Biochemist: Which surface of the target does the binder cover?

Structural biologist: A patch of strands and neighbouring loops on a Nudix hydrolase domain-containing protein from Caenispirillum. The binder is a 76-residue, four-helix minibinder. All structures and outcomes here are computed, not measured.

Biochemist: The target sequence is: MTDTDIQTSTPSTGGHGQVPMRCTAVAAAVINGRQVLLLKRSKGAFRGHWTLVSGRIEGEEKAWQAAVREVREETGLKPITVYTSGNTDVFYNPVDEVMEVVPIFVVRVAGQEPVELDEAHEDHSWLPLPRAIDSVAFPGQRRALESIAHFFMEKSPADFYRIDDFRP

The starting binder is: DEIDRLIDRLADAVDNDDDSEDIRDALEAVLRYFFDNGFFSNSENHEDILDNIGDFDDDDLRTLYHALIYIYHYRA

Folding the sequences together gives this model.
């Protein structure tokens, strides 16, 4: 079980004219019935823009656990079911020379609980998917919402997409 | 906080269509803060960016600005 220094002594296949991928954040499309939740940023360069729940993966948590935690922290809502959506927001980071990979989860919540925003957000809106698609600030989130509209709203999501380890 | 102030200044400069010199100064301040505080990992690239930012035209400055705020949105 000895950890060999293969990574330091091996010619880097990632340095073979390739840009590495890095996944340090997640996003969540929070759904209730046929509506999705968008949050409006209160600060920074995206002040006033509508986005999905999102945030960094922390500590030893898995990506889906980060998505659940961010939903709770940013909205106060209680997740009932978590799915992988099969979608990611992927974009180029020219400063670190990596492709940032942000998996997007679908998180179903109960529709009667009030949203309790954190300090980073000034407003929220429950929108039908077509309106949400038109409203989100980020191209990768728009593409993901288009897919989610088809596979999660127009059709019942397959159990294969459900994260069975999640317990509410 | 200082980063919030720096980002607000940069965003205002871009939104108000300030001249390239003002956008460059605001962008450089944000970059230096991020580099000094370990926000980006490729430290060898940091000096190249700072050395070359003086030669960026308006389109280059705005492109880097948009990339930074996209990254900051997810990682902040």
């Amino acid at each position: 079980m000895t950890d060999t220094d293969i990574q330091t002594s091996t010619p880097s296949t990632g340095g073979h004219g390739q840009v590495p991928m890095r996944c340090t954040a997640v996003a969540a499309a929070v759904i209730n019935g046929r509506q999705v939740l968008l949050l409006k940023r209160s600060k920074g360069a995206f002040r006033g823009h509508w986005t999905l729940v999102s945030g960094r993966i922390e500590g030893e948590e898995k990506a889906w656990q980060a998505a659940v935690r961010e939903v709770r922290e940013e909205t106060g809502l209680k997740p009932i079911t978590v799915y992988t959506s099969g979608n990611t927001d992927v974009f180029y980071n020219p400063v670190d020379e990596v492709m940032e990979v942000v998996p997007i989860f679908v998180v179903r919540v109960a529709g009667q609980e009030p949203v309790e925003l954190d300090e980073a957000h000034e407003d929220h809106s429950w929108l039908p998917l077509p309106r949400a698609i038109d409203s989100v600030a980020f191209p990768g989130q728009r593409r993901a919402l288009e897919s989610i509209a088809h596979f999660f709203m127009e059709k019942s999501p397959a159990d294969f997409y459900r994260i069975d380890d999640f317990r509410p | 906080d200082e980063i919030d102030r720096l980002i607000d200044r940069l965003a205002d400069a871009v939104d108000n269509d300030d001249d390239s010199e003002d956008i460059r100064d605001a962008l450089e301040a944000v970059l230096r803060y991020f580099f000094d505080n370990g926000f980006f990992s490729n430290s060898e690239n940091h000096e190249d960016i700072l050395d070359n930012i003086g030669d960026f035209d308006d389109d280059d400055l705005r492109t880097l600005y948009h990339a930074l705020i996209y990254i900051y949105h997810y990682r902040a």

Round one changes the binder with A11V and F40S. I can only afford variants that improve binding. Does this qualify?

Structural biologist: A11 rests against target A45, and F40, in a loop, against target V95 and D96. It doesn't qualify; predicted binding is about flat. V11 keeps its contact, while S40 hydrogen-bonds to target D96, perhaps offsetting the lost ring.

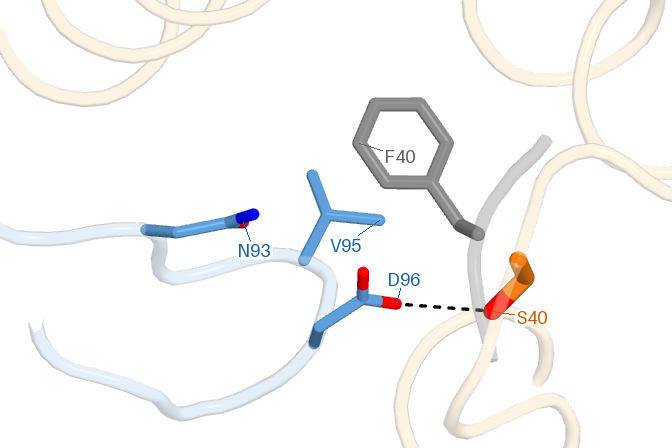
F40S near target V95 and D96, with the old side chain gray, the new one orange and target residues blue. Each close-up shows one of several predicted models, with close polar atoms joined by dashes; some don't hold up in repeat predictions, and the text doesn't count them.

Biochemist: Is L64F with Y74R beneficial, detrimental or neutral?

Structural biologist: On helix 4, L64 grazes target V95. Y74 lies against target A25, S54, D89, F91 and V102, hydrogen-bonding to D89 and Q141. The prediction is strongly detrimental. No reliable pose emerges, but arginine may suit that partly hydrophobic pocket poorly.

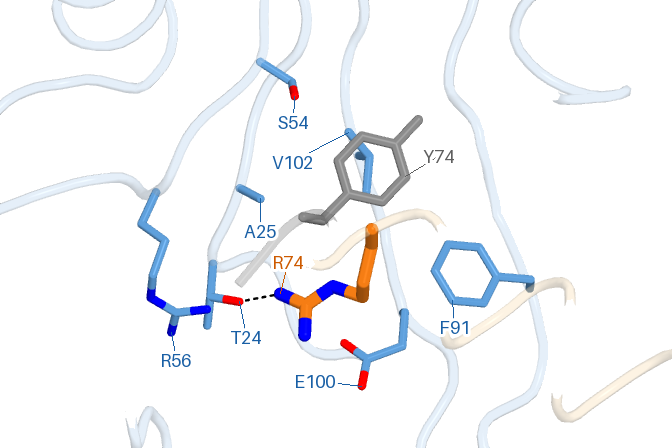
Y74R near target A25, S54 and F91.

Biochemist: What happens to affinity with I7A, F40D, Y65R and L68T?

Structural biologist: I7 meets target G44 and A45, and F40 target V95 and D96; Y65 and L68 skim target A45 and V95, respectively. Predicted affinity falls sharply, leaving the placement uncertain. Four nonpolar or aromatic side chains shrink or turn polar, and D40 might repel target D96.

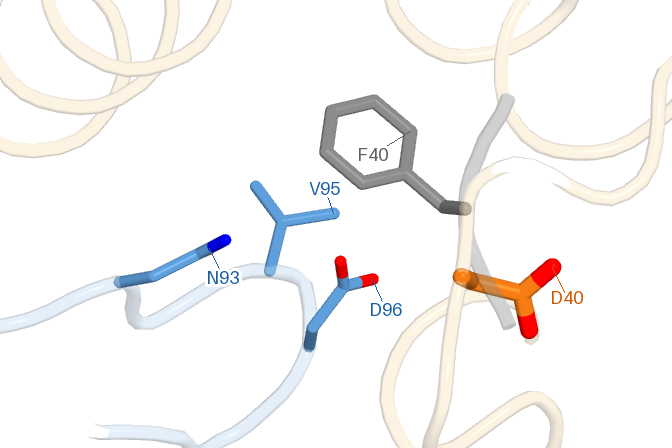
F40D near target V95 and D96.

Biochemist: Does A67I with Y74S earn a place in my budget?

Structural biologist: A67 sits against target P94, and Y74 fills the pocket. No; predicted binding drops steeply, with no trustworthy pose. Serine probably leaves a cavity, and isoleucine could crowd the proline.

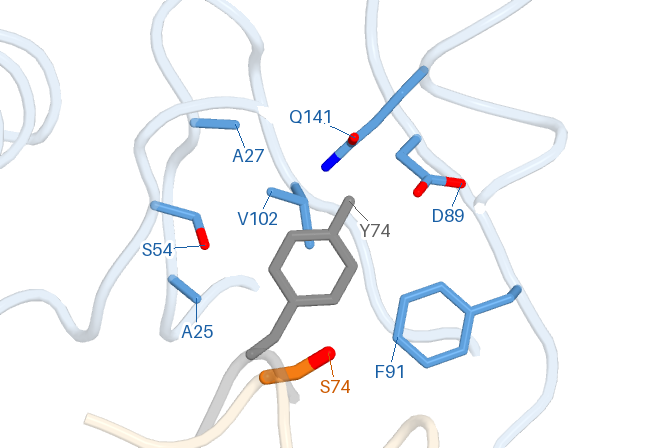
Y74S near target D89, V102 and Q141.

Biochemist: How would you label D8N with Y70W?

Structural biologist: D8 forms a salt bridge with target R47. Y70 hydrogen-bonds to target D89 and touches target F91, F138 and P139. Neutral, by prediction. W70 keeps those neighbours without the hydrogen bond, and N8 loses the bridge, suggesting neither polar link is essential.

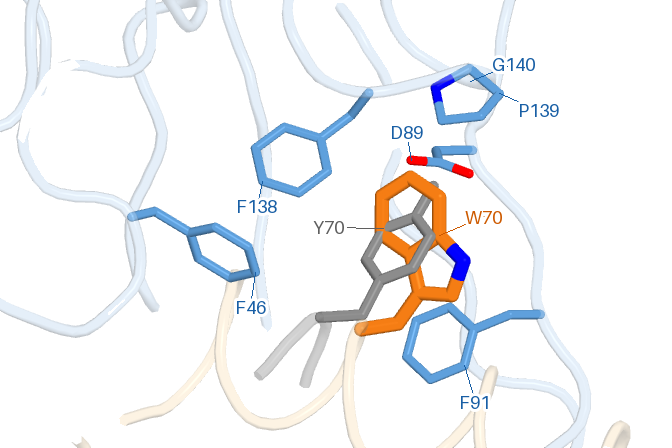
Y70W near target D89, F91 and F138.

Biochemist: Where does affinity go with F40R, S41K, Y74M and R75I?

Structural biologist: F40 covers target V95 and D96, S41 hydrogen-bonds to target R22 and D96, Y74 occupies the pocket, and R75 pairs with target D96. Computed affinity plunges. The pose is unresolved, though disturbing loop and pocket together is a plausible cause.

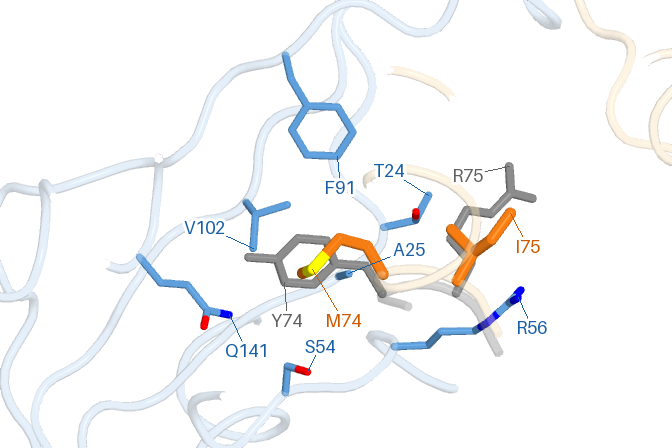
Y74M and R75I near target A25, R56 and F91.

Biochemist: Is F40L with N42L worth paying for?

Structural biologist: Both loop residues touch target D96, N42 with a backbone hydrogen bond, and F40 also meets target V95. No; expected binding is far weaker, with no dependable pose. Asparagine may support a loop shape that leucine disfavors.

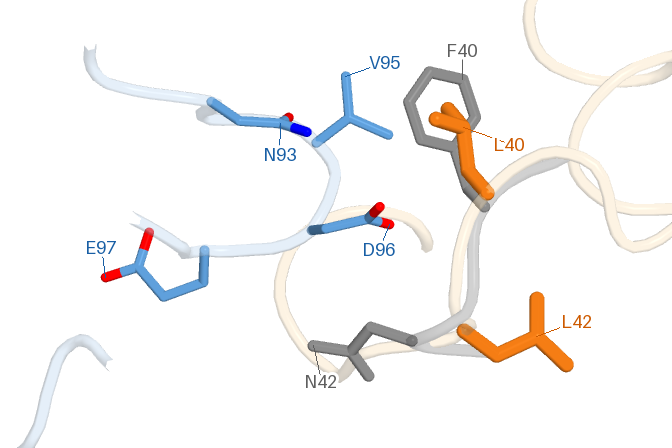
F40L and N42L near target V95 and D96.

Biochemist: Which label fits F40W with H46F?

Structural biologist: F40 leans on target V95 and D96, while H46, on helix 3, only brushes that valine. Detrimental, as modelled. The new contacts are uncertain; two enlarged rings might crowd each other.

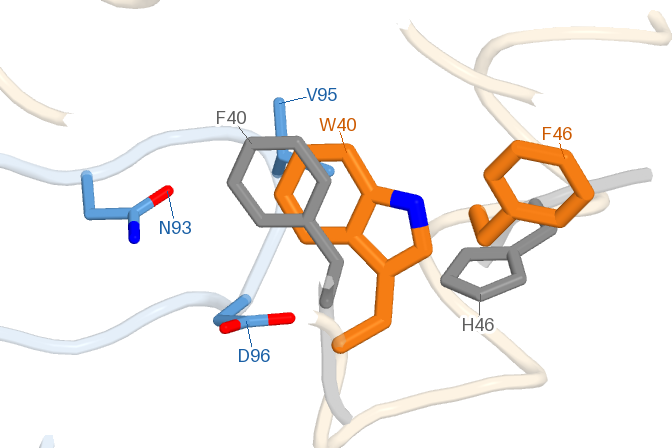
F40W and H46F near target N93 and V95.

Biochemist: How does affinity respond to A11I, F40I, Y74F and R75L?

Structural biologist: A11 touches target A45, F40 and R75 both reach target D96, and Y74 bonds to target D89 and Q141. Predicted affinity falls, without a settled pose. Losing the tyrosine hydroxyl could matter, but four changes obscure the cause.

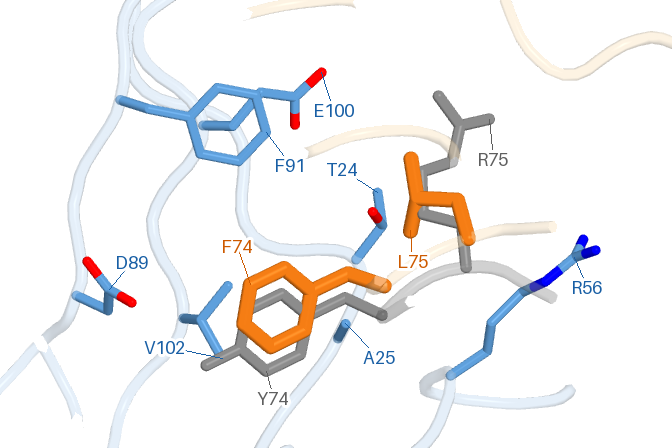
Y74F and R75L near target R56, D89 and F91.

Biochemist: Would L64A with Y74R qualify for funding?

Structural biologist: L64 just reaches target V95, and Y74 sits in the pocket. It wouldn't; computed binding goes far down, and no pose is convincing. Arginine has now fared badly alongside both a larger and a smaller residue 64, which casts suspicion on Y74R.

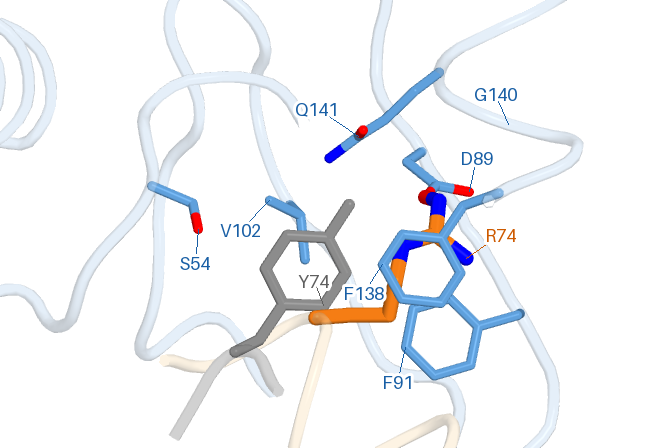
Y74R near target D89, F91 and Q141.

Biochemist: Choose a label for F40L with L68G.

Structural biologist: F40 contacts target V95 and D96, with L68 at the valine's edge. Strongly detrimental, the prediction says. The binder can't be placed reliably; glycine may destabilize helix 4.

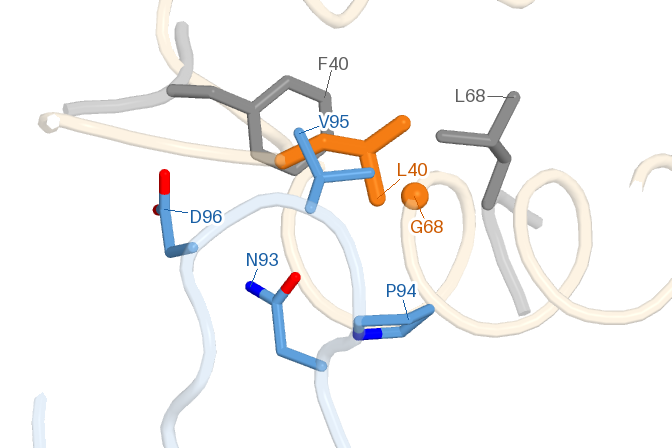
F40L and L68G near target P94, V95 and D96.

Biochemist: What do F35L and L68K do to affinity?

Structural biologist: F35, on helix 2, presses against target V95, which L68 lightly touches. Modelled affinity declines. The geometry is unclear, but a charge may be unwelcome among these nonpolar groups.

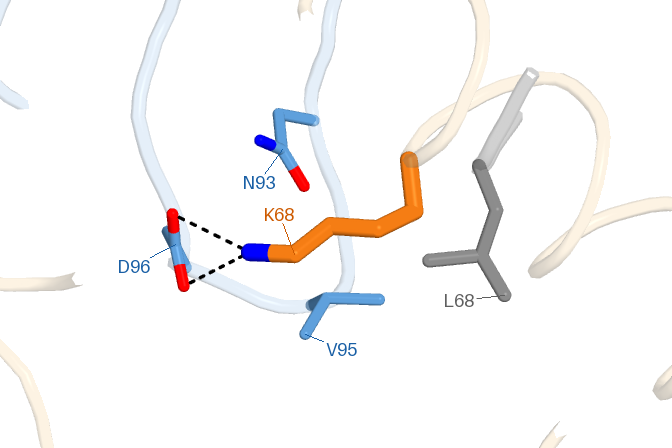
L68K near target N93, V95 and D96.

Biochemist: Should I spend anything on S41W, I49N, A67M and Y74M?

Structural biologist: S41 bonds to target R22 and D96, I49 meets target V95, A67 meets target P94, and Y74 holds the pocket. No; predicted binding is much weaker. With no credible pose and several sites disturbed, I can't single out a cause.

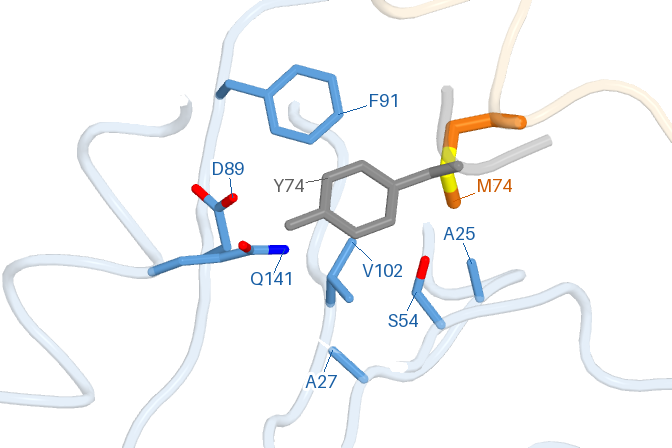
Y74M near target S54, D89 and V102.

Biochemist: Beneficial, detrimental or neutral for F40H with Y74W?

Structural biologist: F40 adjoins target V95 and D96, and Y74 links target D89 and Q141. The computed effect is severely detrimental, and the pose is doubtful. Tryptophan is bulkier and lacks the hydroxyl, so an aromatic ring alone may not satisfy the pocket.

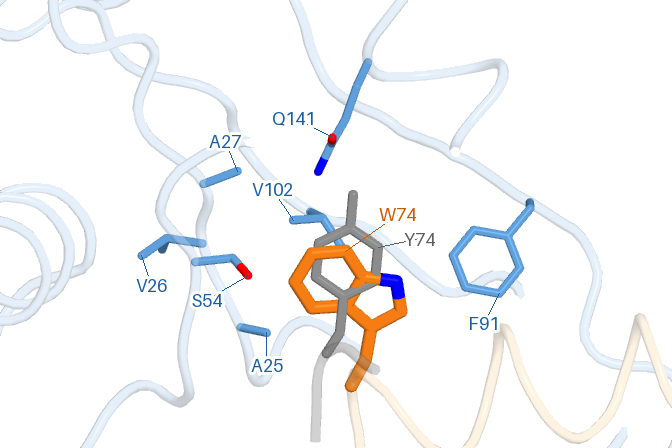
Y74W near target A25, F91 and V102.

Biochemist: What happens to affinity when D8E and H46M go in?

Structural biologist: In the running best, still the starting binder, D8 pairs with target R47 and H46 grazes target V95. Predicted affinity rises greatly, making this the running best. E8 touches target G44 and R47 and hydrogen-bonds to the glycine's backbone, while M46 settles against target V95. Binder D4, T63 and Y72 gain contacts too, though Y70 loses its hydrogen bond. Glutamate's reach and methionine's flexible, nonpolar chain could both help; neither is tested alone.

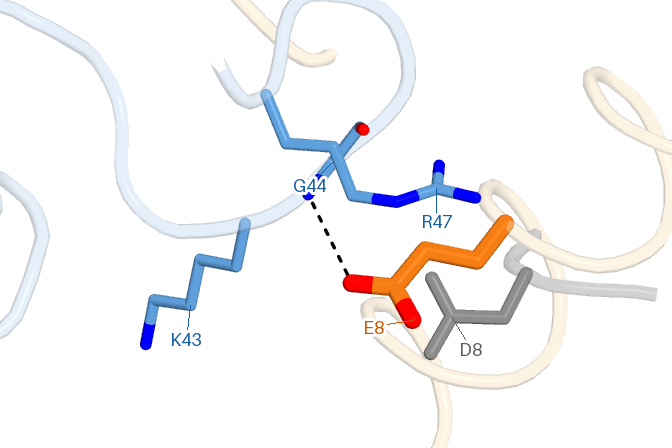
D8E near target K43, G44 and R47.

Biochemist: On top of those, do F39I and F40H make my budget?

Structural biologist: F39 skims target R22, R56 and D96, and F40 covers target V95 and D96. They don't; expected binding falls a long way. I39 makes no lasting contact and H40 scarcely reaches target D96, suggesting a loosened loop. Binder Y74 also loses its bond to target Q141.

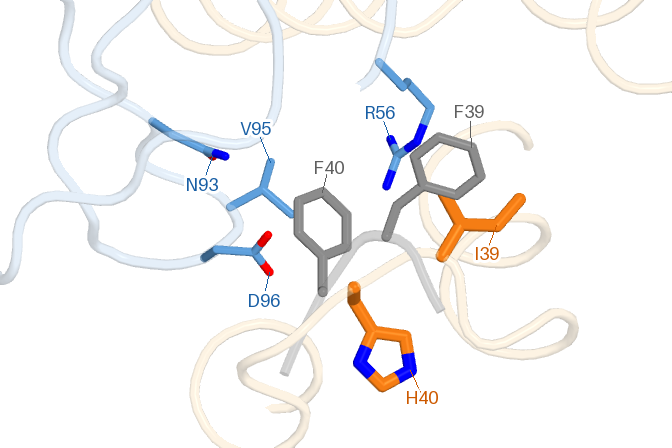
F40H and F39I near target R56, V95 and D96.

Biochemist: What is your label for F40L, D48K, H73M and R75M?

Structural biologist: In the running best, F40 meets target V95 and D96, D48 has no persistent target partner, and H73 touches target R41, T51 and F138. R75 bonds to target T24, R56 and E100, but lies near the target's positive R22. Beneficial, by prediction, so all four carry forward.

L40 keeps both contacts, and K48 stays unengaged. M73 nestles against target F46 and F138, with a backbone hydrogen bond to target R41. M75 lies along target A25, R56 and E100. Nonpolar packing and relief of charge repulsion may explain the gain, but the credit can't be divided.

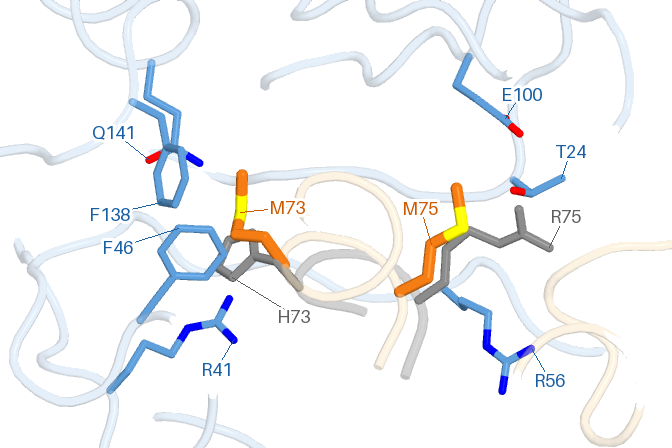
R75M and H73M near target F46, R56, E100 and F138.

Biochemist: How does affinity move with I7E, G38E, L40I and Y74F?

Structural biologist: I7 touches target G44 and A45, G38 brushes target R56, L40 meets target V95 and D96, and Y74 bonds to target D89 and Q141. Predicted affinity falls heavily. E7 gains a hydrogen bond to the backbone of target A45, but E38 finds no steady partner and I40 keeps only target V95. F74 stays in the pocket without either hydrogen bond, a likely contributor to the loss.

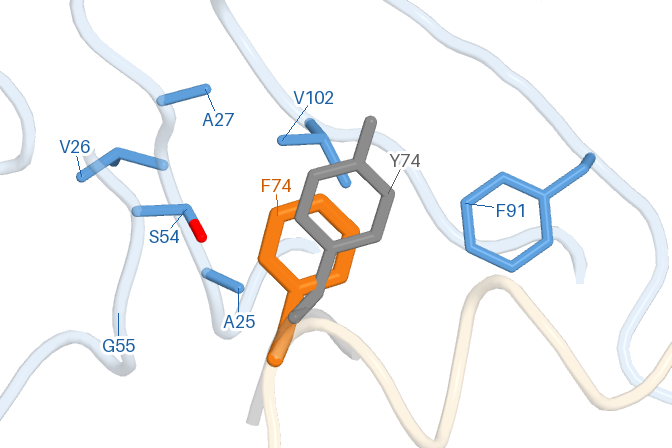
Y74F near target A25, S54, F91 and V102.

Biochemist: Which design is best overall?

Structural biologist: The one carrying D8E, F40L, H46M, D48K, H73M and R75M. It is predicted to bind far better than the start, with a confidently modelled interface.

Its sequence is: DEIDRLIERLADAVDNDDDSEDIRDALEAVLRYFFDNGFLSNSENMEKILDNIGDFDDDDLRTLYHALIYIYMYMA

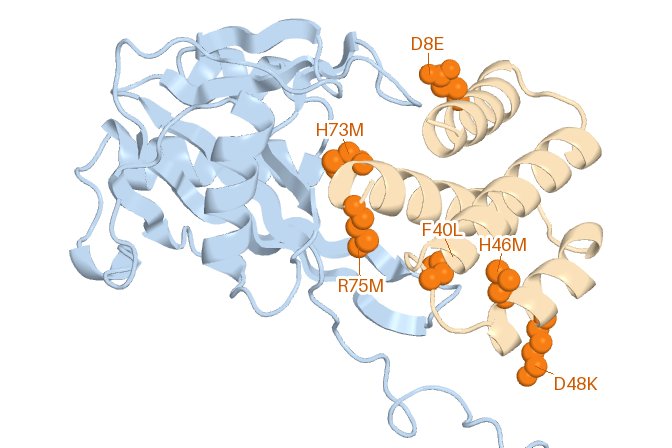
The final complex, with the target pale blue, the binder pale orange and side chains that differ from the start as orange spheres.

Biochemist: So what does this target want from a binder?

Structural biologist: The predictions favor tyrosine at binder position 74, its ring against target S54 and V102 and its hydroxyl presumably supplying the bonds to target D89 and Q141. Every variant replacing it fares worse, although each carries other changes. Around it, they favor methionines at 73 and 75, with Y70 and I71 against target F91.

They also favor surrounding target V95 with nonpolar side chains, here binder L31, L40, M46 and I49, while the small polar S41, N42 and N45 hydrogen-bond to that same target loop. Position 40 depends on context, since leucine appears both in the best design and in two much poorer ones. On helix 1, glutamate at 8 reaches both target G44 and R47.

The predictions argue, more tentatively, against paired bulky rings at binder positions 40 and 46, against glycine or polar residues at 68, and against large or greasy replacements at 41 and 42.